The target was a CARD domain-containing protein from the fish genus Sinocyclocheilus, and the sequence used may represent just one domain of it. Its binding site was largely helical, joining a patch of polar and aliphatic side chains to a nearby acidic stretch.

Target sequence: LKMAEIIVKNKLNLIKWLSSDHVILLQHVQVNQLIPTAQYRELMDMTGKDRVVIKLLDIILGKGENVCRDFLDLLKNDDVNELYPELRGWIKTVDTKDNALCTLIERPKLYSFIPYRHVKNRLKVHLVKLWLIFS

The binder was an antibody Fv, with a heavy chain (HC) and a light chain (LC), each numbered sequentially rather than by an antibody convention.

Starting design: VH: QVQLQESGPGLVKPSETLSLTCSVSGGPTSDVAYTWIRQPPGKGLEWVGYIDDDGNTSYNPSLKSRITISVAPSKNHFSLELTSMTAADTAVYYCARSSKQNRRRFKYWGQGTLVTVSS VL: DIVMTQSPVSLPVTPGEPASISCNSSQSLVNSKRINQLDWYLQKPGQSPKLMIYLVVVHNFGVPDRFSGSGSGTDFTLKISRVEAEDVGVYYCMQGLQEPPTFGPGTRVDIK

Computed backbone of the complex, before any changes:
């Protein structure tokens, strides 16, 4: 929940910074497939710059840590942050990197929510090894 | 606001070297890339090459033995030298600016300068 | 080099009518992040080119919503829902996937 906490802690600033040009932001969100096309269309049809950004942030927060990280990484893209001087300074201070171990686990994160009896033997052995390391 | 302005001679003799300068003002001075793009009269656009703020370069293979692109220490201008000019090099030369991360996306352009190679 | 082609070469349009420009690349423009590296530029008469749409669909600042991009892989389209006098010029697609980036030959849009 580290990435979600960063977004929540800075939510008021993000709303302020991103509302000035929310259309370009949404197009980058769509291109990077951070939200389903139906949600993108809904946001594009809304009125109110602040309301659009608020709803976007709430959607991102509801999709979990990986989408929250991908959103913060998107804000690090120069094509996105070039238009938002205060965001640009702040986002450079945000650490979105995983450890090498987290990179391995991150790819099979869906497996960490699957009951172990539904996991193939090879992946089950992998999860048991990780559990032993942390215990 | 980012502004770019090309300058240099409008006329170059065959076999001589073209030297152009692009002056740059506004915008960030780090994590940027600067590109030369040319357009022969009535024709399309051709990428010449780029330089970033660290001095890394890449040149179009079709021209690369003749190209030198450099950036001033002050970062307020960058230059193109193109050797052994021929009539085929007659073109409007544009400078352009990108972010370093997205160096092939040309968001800002100068107005262009026509360079004619006389026979 | 990736070869870019465009059609039509010239497109006369009645004001208020739609326009559609096709762009084709000799190989897929999808990068390792599964994003198509296709941009559109407009060069109005007597002006330098200006970036209009990038990554197939993203409008650059100030680009009207009557412009829209679509496509993937090797086939891309730029549409103008209602052409206005200020839309006259030459439209270029460009691939940004690899160096050298390469432009299409251009499509000239004129008012009839």
């Amino acid at each position: 929940l580290k990435m979600a906490e960063i977004i929540v802690k800075n939510k008021l600033n993000l709303i302020k910074w991103l509302s000035s040009d929310h259309v370009i932001l949404l197009q980058h969100v769509q291109v990077n497939q951070l939200i389903p096309t139906a949600q993108y269309r809904e946001l594009m049809d809304m009125t109110g710059k602040d309301r659009v950004v608020i709803k976007l942030l709430d959607i991102i927060l509801g999709k979990g840590e990986n989408v929250c990280r991908d959103f913060l990484d998107l804000l690090k893209n120069d094509d996105v942050n070039e238009l938002y001087p205060e965001l640009r300074g702040w986002i450079k201070t945000v650490d979105t990197k995983d450890n090498a171990l987290c990179t391995l686990i991150e790819r099979p994160k869906l497996y960490s929510f699957i009951p172990y009896r539904h996991v193939k033997n090879r992946l089950k052995v992998h999860l048991v090894k990780l559990w032993l390391i942390f215990s | 606001q980012v502004q770019l302005q090309e300058s240099g001679p409008g006329l170059v003799k065959p076999s001589e070297t073209l030297s152009l300068t692009c002056s740059v003002s506004g915008g960030p001075t780090s994590d940027v890339a600067y590109t030369w793009i040319r357009q022969p009269p009535g024709k399309g656009l051709e990428w010449v090459g780029y330089i970033d703020d660290d001095g890394n370069t890449s040149y179009n293979p079709s021209l690369k033995s003749r190209i030198t692109i450099s950036v001033a220490p002050s970062k307020n201008h960058f230059s193109l030298e193109l050797t052994s000019m021929t009539a085929a090099d007659t073109a409007v030369y544009y400078c352009a600016r990108s972010s370093k991360q997205n160096r092939r996306r040309f968001k800002y352009w100068g107005q262009g300068t026509l360079v004619t190679v006389s026979s | 080099d990736i070869v870019m082609t465009q059609s039509p070469v010239s497109l006369p349009v009645t004001p208020g009518e739609p326009a559609s420009i096709s762009c084709n690349s000799s190989q897929s423009l999808v990068n390792s992040k599964r994003i198509n590296q296709l941009d559109w530029y407009l060069q109005k008469p007597g002006q330098s080119p200006k970036l209009m749409i990038y990554l197939v669909v993203v409008h650059n600042f100030g680009v009207p919503d009557r412009f829209s991009g679509s496509g993937s892989g090797t086939d891309f389209t730029l549409k103008i829902s209602r052409v206005e006098a200020e839309d006259v010029g030459v439209y270029y697609c460009m691939q940004g996937l690899q160096e050298p980036p390469t432009f299409g030959p251009g499509t000239r849009v004129d008012i009839k």

All structures and binding effects here, however plausible, were predicted and not measured. In the starting model, CDR-H3 met target Asn77, Asp78 and Asp79, while the LC lay against target Gln27, His28 and Val31. Each step was compared with the baseline, the best design up to that point.

## Step 1: LC position 59

LC His59→Gln, in CDR-L2, was expected to make little difference. Both residues hydrogen-bonded to target Gln27 through their backbone, an interaction that need not depend on the side chain. The baseline kept histidine.

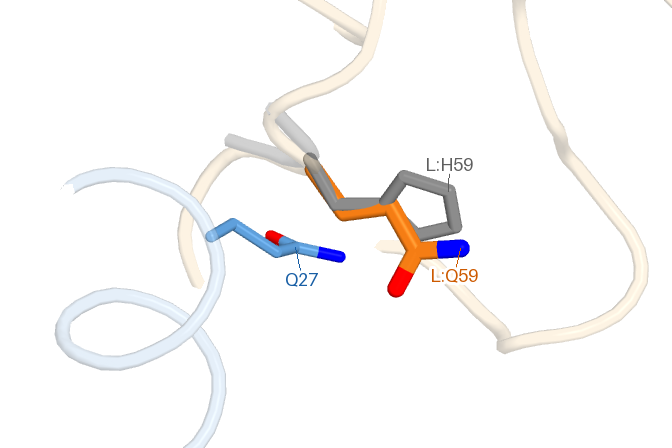
LC His59→Gln beside target Gln27, with the old side chain in gray, the new one in orange and the target in blue. Here and below, any dashes link polar atoms that lie close in one sampled model; some don't hold up in repeat predictions, and the text doesn't count them.

## Step 2: HC position 108

Predicted binding was about the same after HC Tyr108→Ile, in CDR-H3. Tyrosine had only grazed target Glu82, and isoleucine made no lasting contact, so there was apparently little to lose. The edit was not kept.

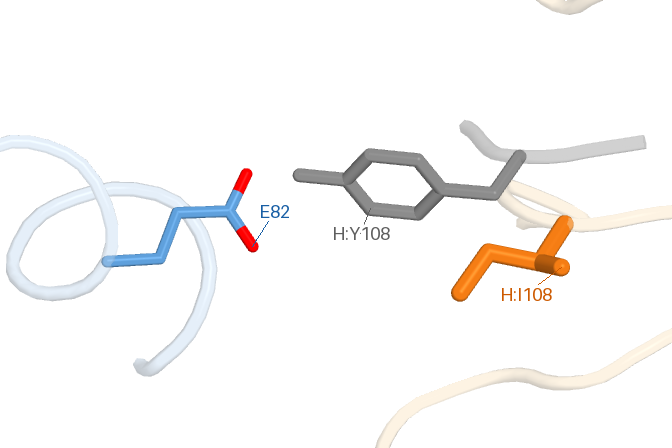
HC Tyr108→Ile near target Glu82.

## Step 3: HC position 99

HC Ser99→Val, in CDR-H3, was expected to hurt. Serine had rested against target Asp78, and valine reached both Asp78 and Glu82. Elsewhere, HC Asp31 gained salt bridges to target Arg88 and Lys92, and HC Gln101 packed against Asp78, while LC Leu55 lost target Val31.

The added contacts did not rescue the design, and serine stayed. A branched, nonpolar group may have been a poor neighbor for carboxylates, which prefer water or hydrogen-bond donors.

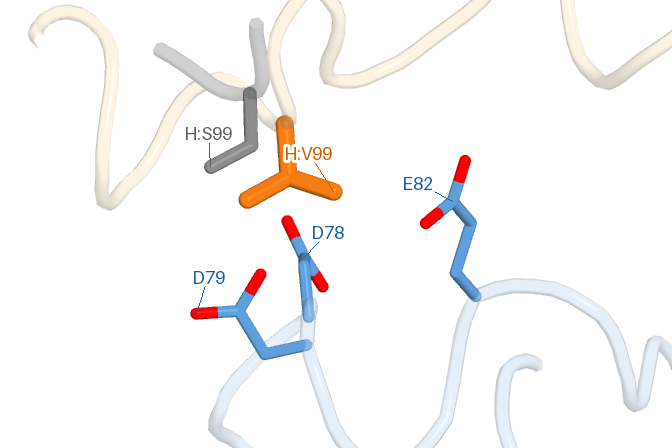
HC Ser99→Val with target Asp78, Asp79 and Glu82.

## Step 4: Edits across both chains

The combination HC Pro28→Asp + HC Asn102→His + LC Val58→Leu was expected to hurt badly. Previously, HC Pro28 in CDR-H1 had brushed target Arg88, HC Asn102 in CDR-H3 had hydrogen-bonded to target Asn77 and Asp79, and LC Val58 in CDR-L2 had sat against target Gln27 and His28. The variant could not be placed reliably on the target, so its contacts were unknown and no single edit could be blamed. All three were discarded.

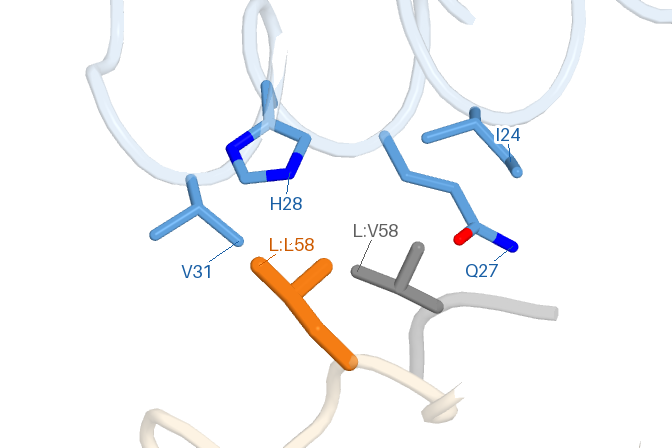
LC Val58→Leu with target Ile24, Gln27, His28 and Val31.

## Step 5: LC position 54

The framework edit LC Tyr54→Arg was expected neither to help nor to hurt. Tyrosine had spanned the site, hydrogen-bonding to target His28 and packing against both His28 and Asp79. Arginine instead hydrogen-bonded to the backbone of Asp79, and HC Lys107 lost its salt bridge to that residue. The new bond may have offset the losses, and the baseline stood.

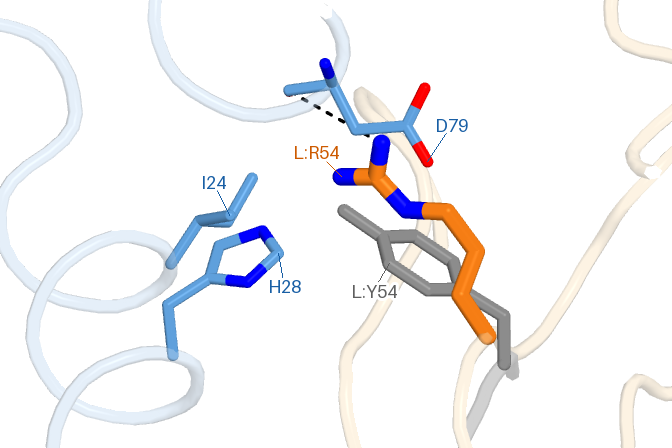
LC Tyr54→Arg with target Ile24, His28 and Asp79.

## Step 6: CDR-H3 and CDR-L2

Together, HC Tyr108→Met + LC Val58→Ile + LC His59→Gln were expected to help. Methionine made no persistent target contact, and glutamine preserved the backbone bond to target Gln27. Isoleucine kept valine's contacts with target Gln27 and His28 and extended to Val31. HC Asp31 also formed a salt bridge with target Lys92.

Fuller nonpolar packing at LC position 58 was a plausible cause, especially as the glutamine edit had been neutral alone, but no variant isolated it. All three edits entered the baseline.

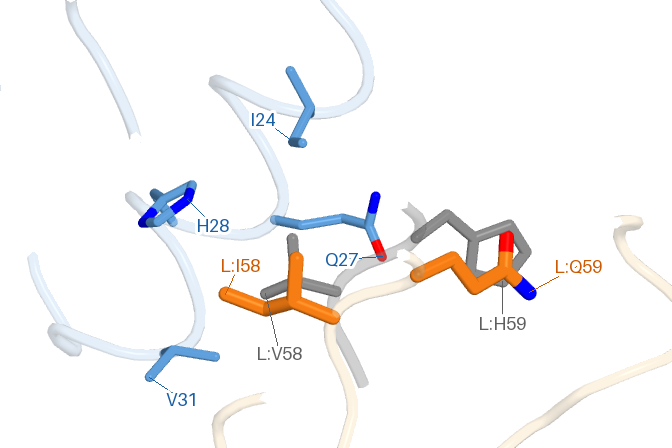
LC Val58→Ile and LC His59→Gln with target Ile24, Gln27, His28 and Val31.

## Step 7: HC position 102

A large loss of predicted binding followed HC Asn102→Tyr. Asparagine had hydrogen-bonded to target Asn77 and Asp79 and packed against the latter. Tyrosine bonded to and lay against Asn77 but lost Asp79 altogether. The rigid ring probably could not fit beside the aspartate as the small amide had, and the edit was dropped.

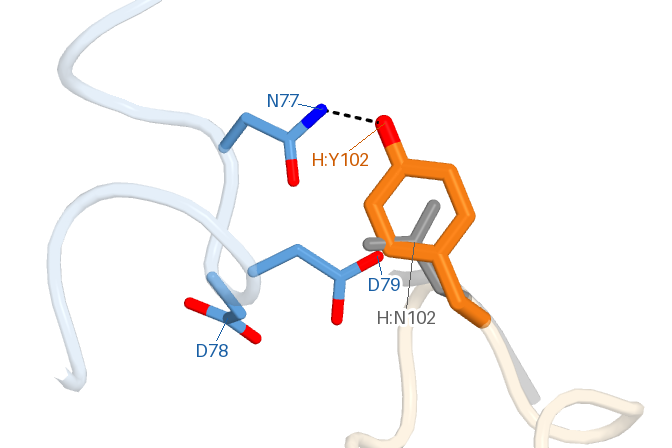
HC Asn102→Tyr with target Asn77, Asp78 and Asp79.

## Step 8: HC position 107

HC Lys107→Arg, in CDR-H3, was expected to help. In the baseline, lysine formed salt bridges with target Asp79 and Glu82 and also packed against Glu82. Arginine paired with Asp79 alone, and LC Tyr54 regained its packing against that residue.

The flat guanidinium group can donate several hydrogen bonds to one carboxylate, so a better-fitted pairing may have outweighed the loss of Glu82. Arginine was carried forward.

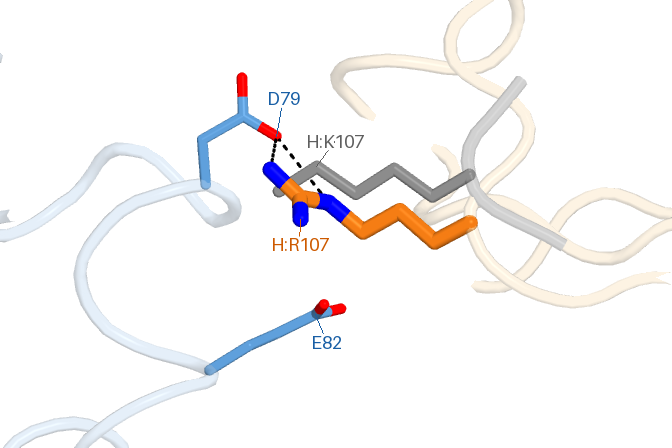
HC Lys107→Arg with target Asp79 and Glu82.

## Step 9: LC position 56

LC Val56→Ala, in CDR-L2, was also expected to help, and it joined the baseline. Neither residue touched the target consistently, so the contacts did not explain the gain. The smaller side chain might have let the loop settle more comfortably.

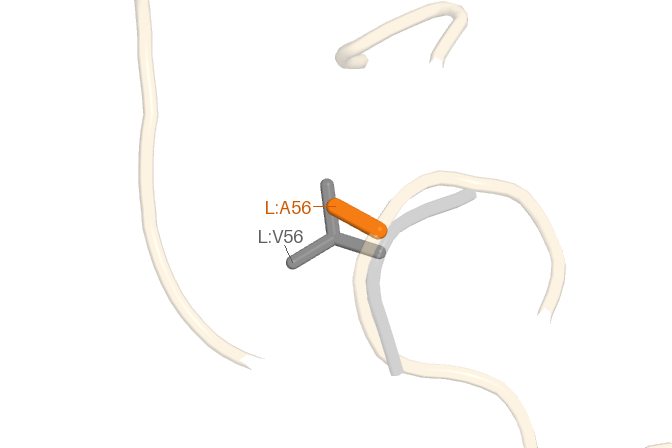
LC Val56→Ala, with no target residue close enough to be drawn.

## Step 10: LC position 54 again

With LC Tyr54→Ile, the edit was expected to hurt. Isoleucine still packed against target Asp79 but gave up His28. HC Arg107 gained a salt bridge to target Glu82, and LC Phe61 reached target Leu83. Meanwhile, HC Asp31 lost target Lys92, and HC Gln101 lost a hydrogen bond to the backbone of target Lys76.

Arginine had also lost His28 here, without a net penalty. The difference may have been that tyrosine and arginine could each hydrogen-bond to the target, whereas isoleucine's side chain could not. Tyrosine was retained.

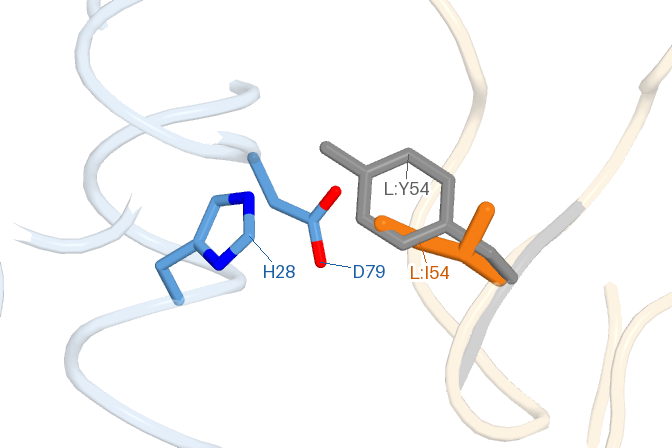
LC Tyr54→Ile with target His28 and Asp79, the old binder laid onto the new pose.

## Step 11: LC position 34

No appreciable change was expected from LC Arg34→Gly, in CDR-L1. Neither residue held a stable contact with the target, which suggested that the long, charged side chain contributed little. The baseline was unchanged.

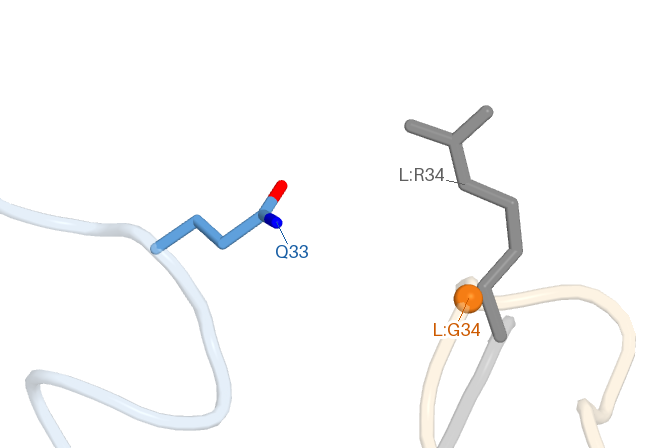
LC Arg34→Gly near target Gln33.

## Step 12: HC positions 107 and 108 with LC position 60

HC Arg107→Lys + HC Met108→Tyr + LC Asn60→His, which restored two starting residues and altered CDR-L2, was expected to hurt. Lysine again bridged target Asp79 and Glu82, while HC position 108 remained out of contact. Histidine lost asparagine's faint touch on target Ile24, which LC Phe61 now packed against, and HC Gln101 lost its bond to the Lys76 backbone of the target.

The result agreed with the preference for arginine in step 8, although the three effects could not be separated. None of the edits was adopted.

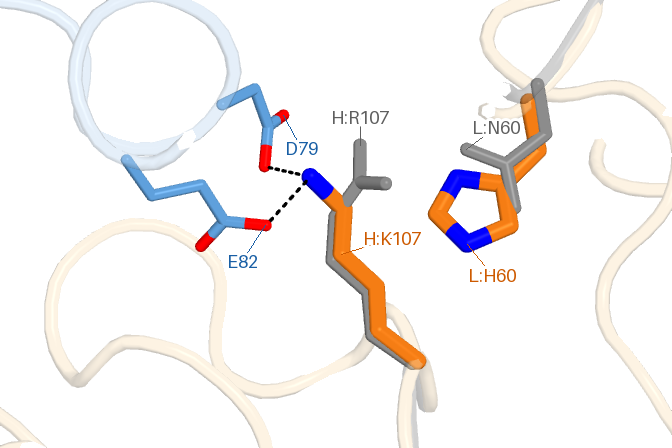
HC Arg107→Lys and LC Asn60→His with target Asp79 and Glu82, the old binder laid onto the new pose.

## Step 13: LC position 34 again

The charge reversal LC Arg34→Glu left predicted binding essentially level. Arginine had made no steady contact, and glutamate merely skimmed target Gln33. With positive, negative and absent side chains faring alike, the position seemed peripheral, and arginine stayed.

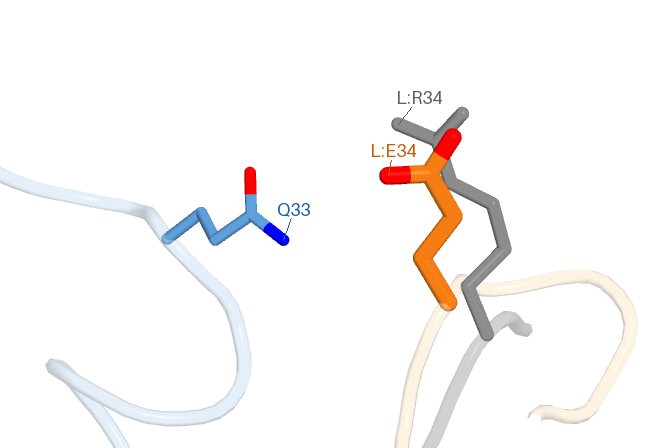
LC Arg34→Glu near target Gln33.

## Step 14: HC position 102 again

HC Asn102→Lys was expected to be roughly neutral. Lysine lost the hydrogen bonds to target Asn77 and Asp79 but, unlike tyrosine, stayed packed against Asp79. Those bonds were thus apparently replaceable, perhaps because a flexible, positive side chain suited the acidic surroundings. The baseline kept asparagine.

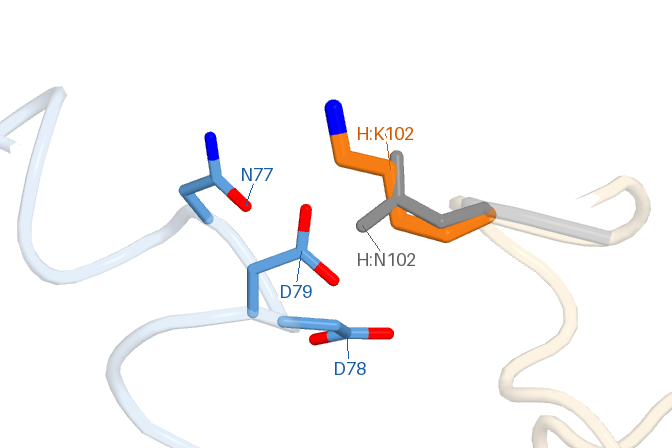
HC Asn102→Lys with target Asn77, Asp78 and Asp79.

## What the target favored

The best design was the baseline set in step 9, carrying HC Lys107→Arg + HC Tyr108→Met + LC Val56→Ala + LC Val58→Ile + LC His59→Gln. It was predicted to bind far better than the start, with a confidently modelled interface.

Final design: VH: QVQLQESGPGLVKPSETLSLTCSVSGGPTSDVAYTWIRQPPGKGLEWVGYIDDDGNTSYNPSLKSRITISVAPSKNHFSLELTSMTAADTAVYYCARSSKQNRRRFRMWGQGTLVTVSS VL: DIVMTQSPVSLPVTPGEPASISCNSSQSLVNSKRINQLDWYLQKPGQSPKLMIYLAVIQNFGVPDRFSGSGSGTDFTLKISRVEAEDVGVYYCMQGLQEPPTFGPGTRVDIK

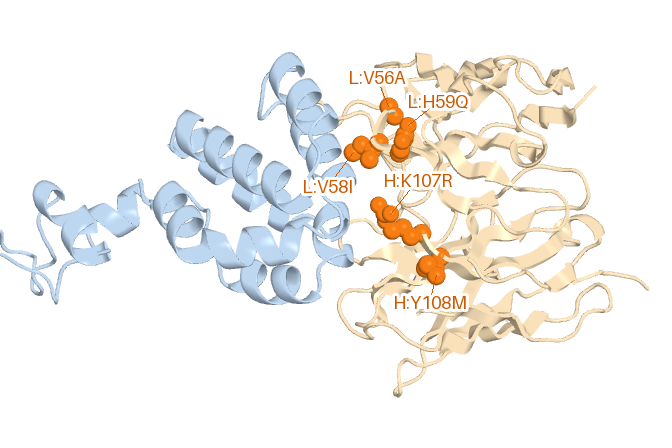
The final complex, with the target in pale blue, the binder in pale orange and the side chains that differ from the start as orange spheres.

The predictions favored polar and positive groups around target Asp79. HC Arg105 and Arg107 formed salt bridges to it, with arginine preferred over lysine at 107, and HC position 102 accepted asparagine or lysine. Nearby, small, polar HC Ser99 sat against target Asp78, and HC Gln101 bonded to the backbone of target Lys76 and Asp78. HC Asp31 added a salt bridge to target Lys92.

On the other patch, the favored design placed aliphatic LC Ile58 against target Gln27, His28 and Val31, with LC Ile35 also on Val31 and the backbone of LC Gln59 bonded to Gln27. LC position 54, between the patches, did best with a hydrogen-bonding side chain. Alanine was preferred to valine at LC position 56, although it lay away from the target.

The predictions disfavored tyrosine at HC position 102, valine at HC position 99 and isoleucine at LC position 54. Reaching for target Glu82 brought no evident reward, and the favored designs instead kept well-matched partners around Asp79.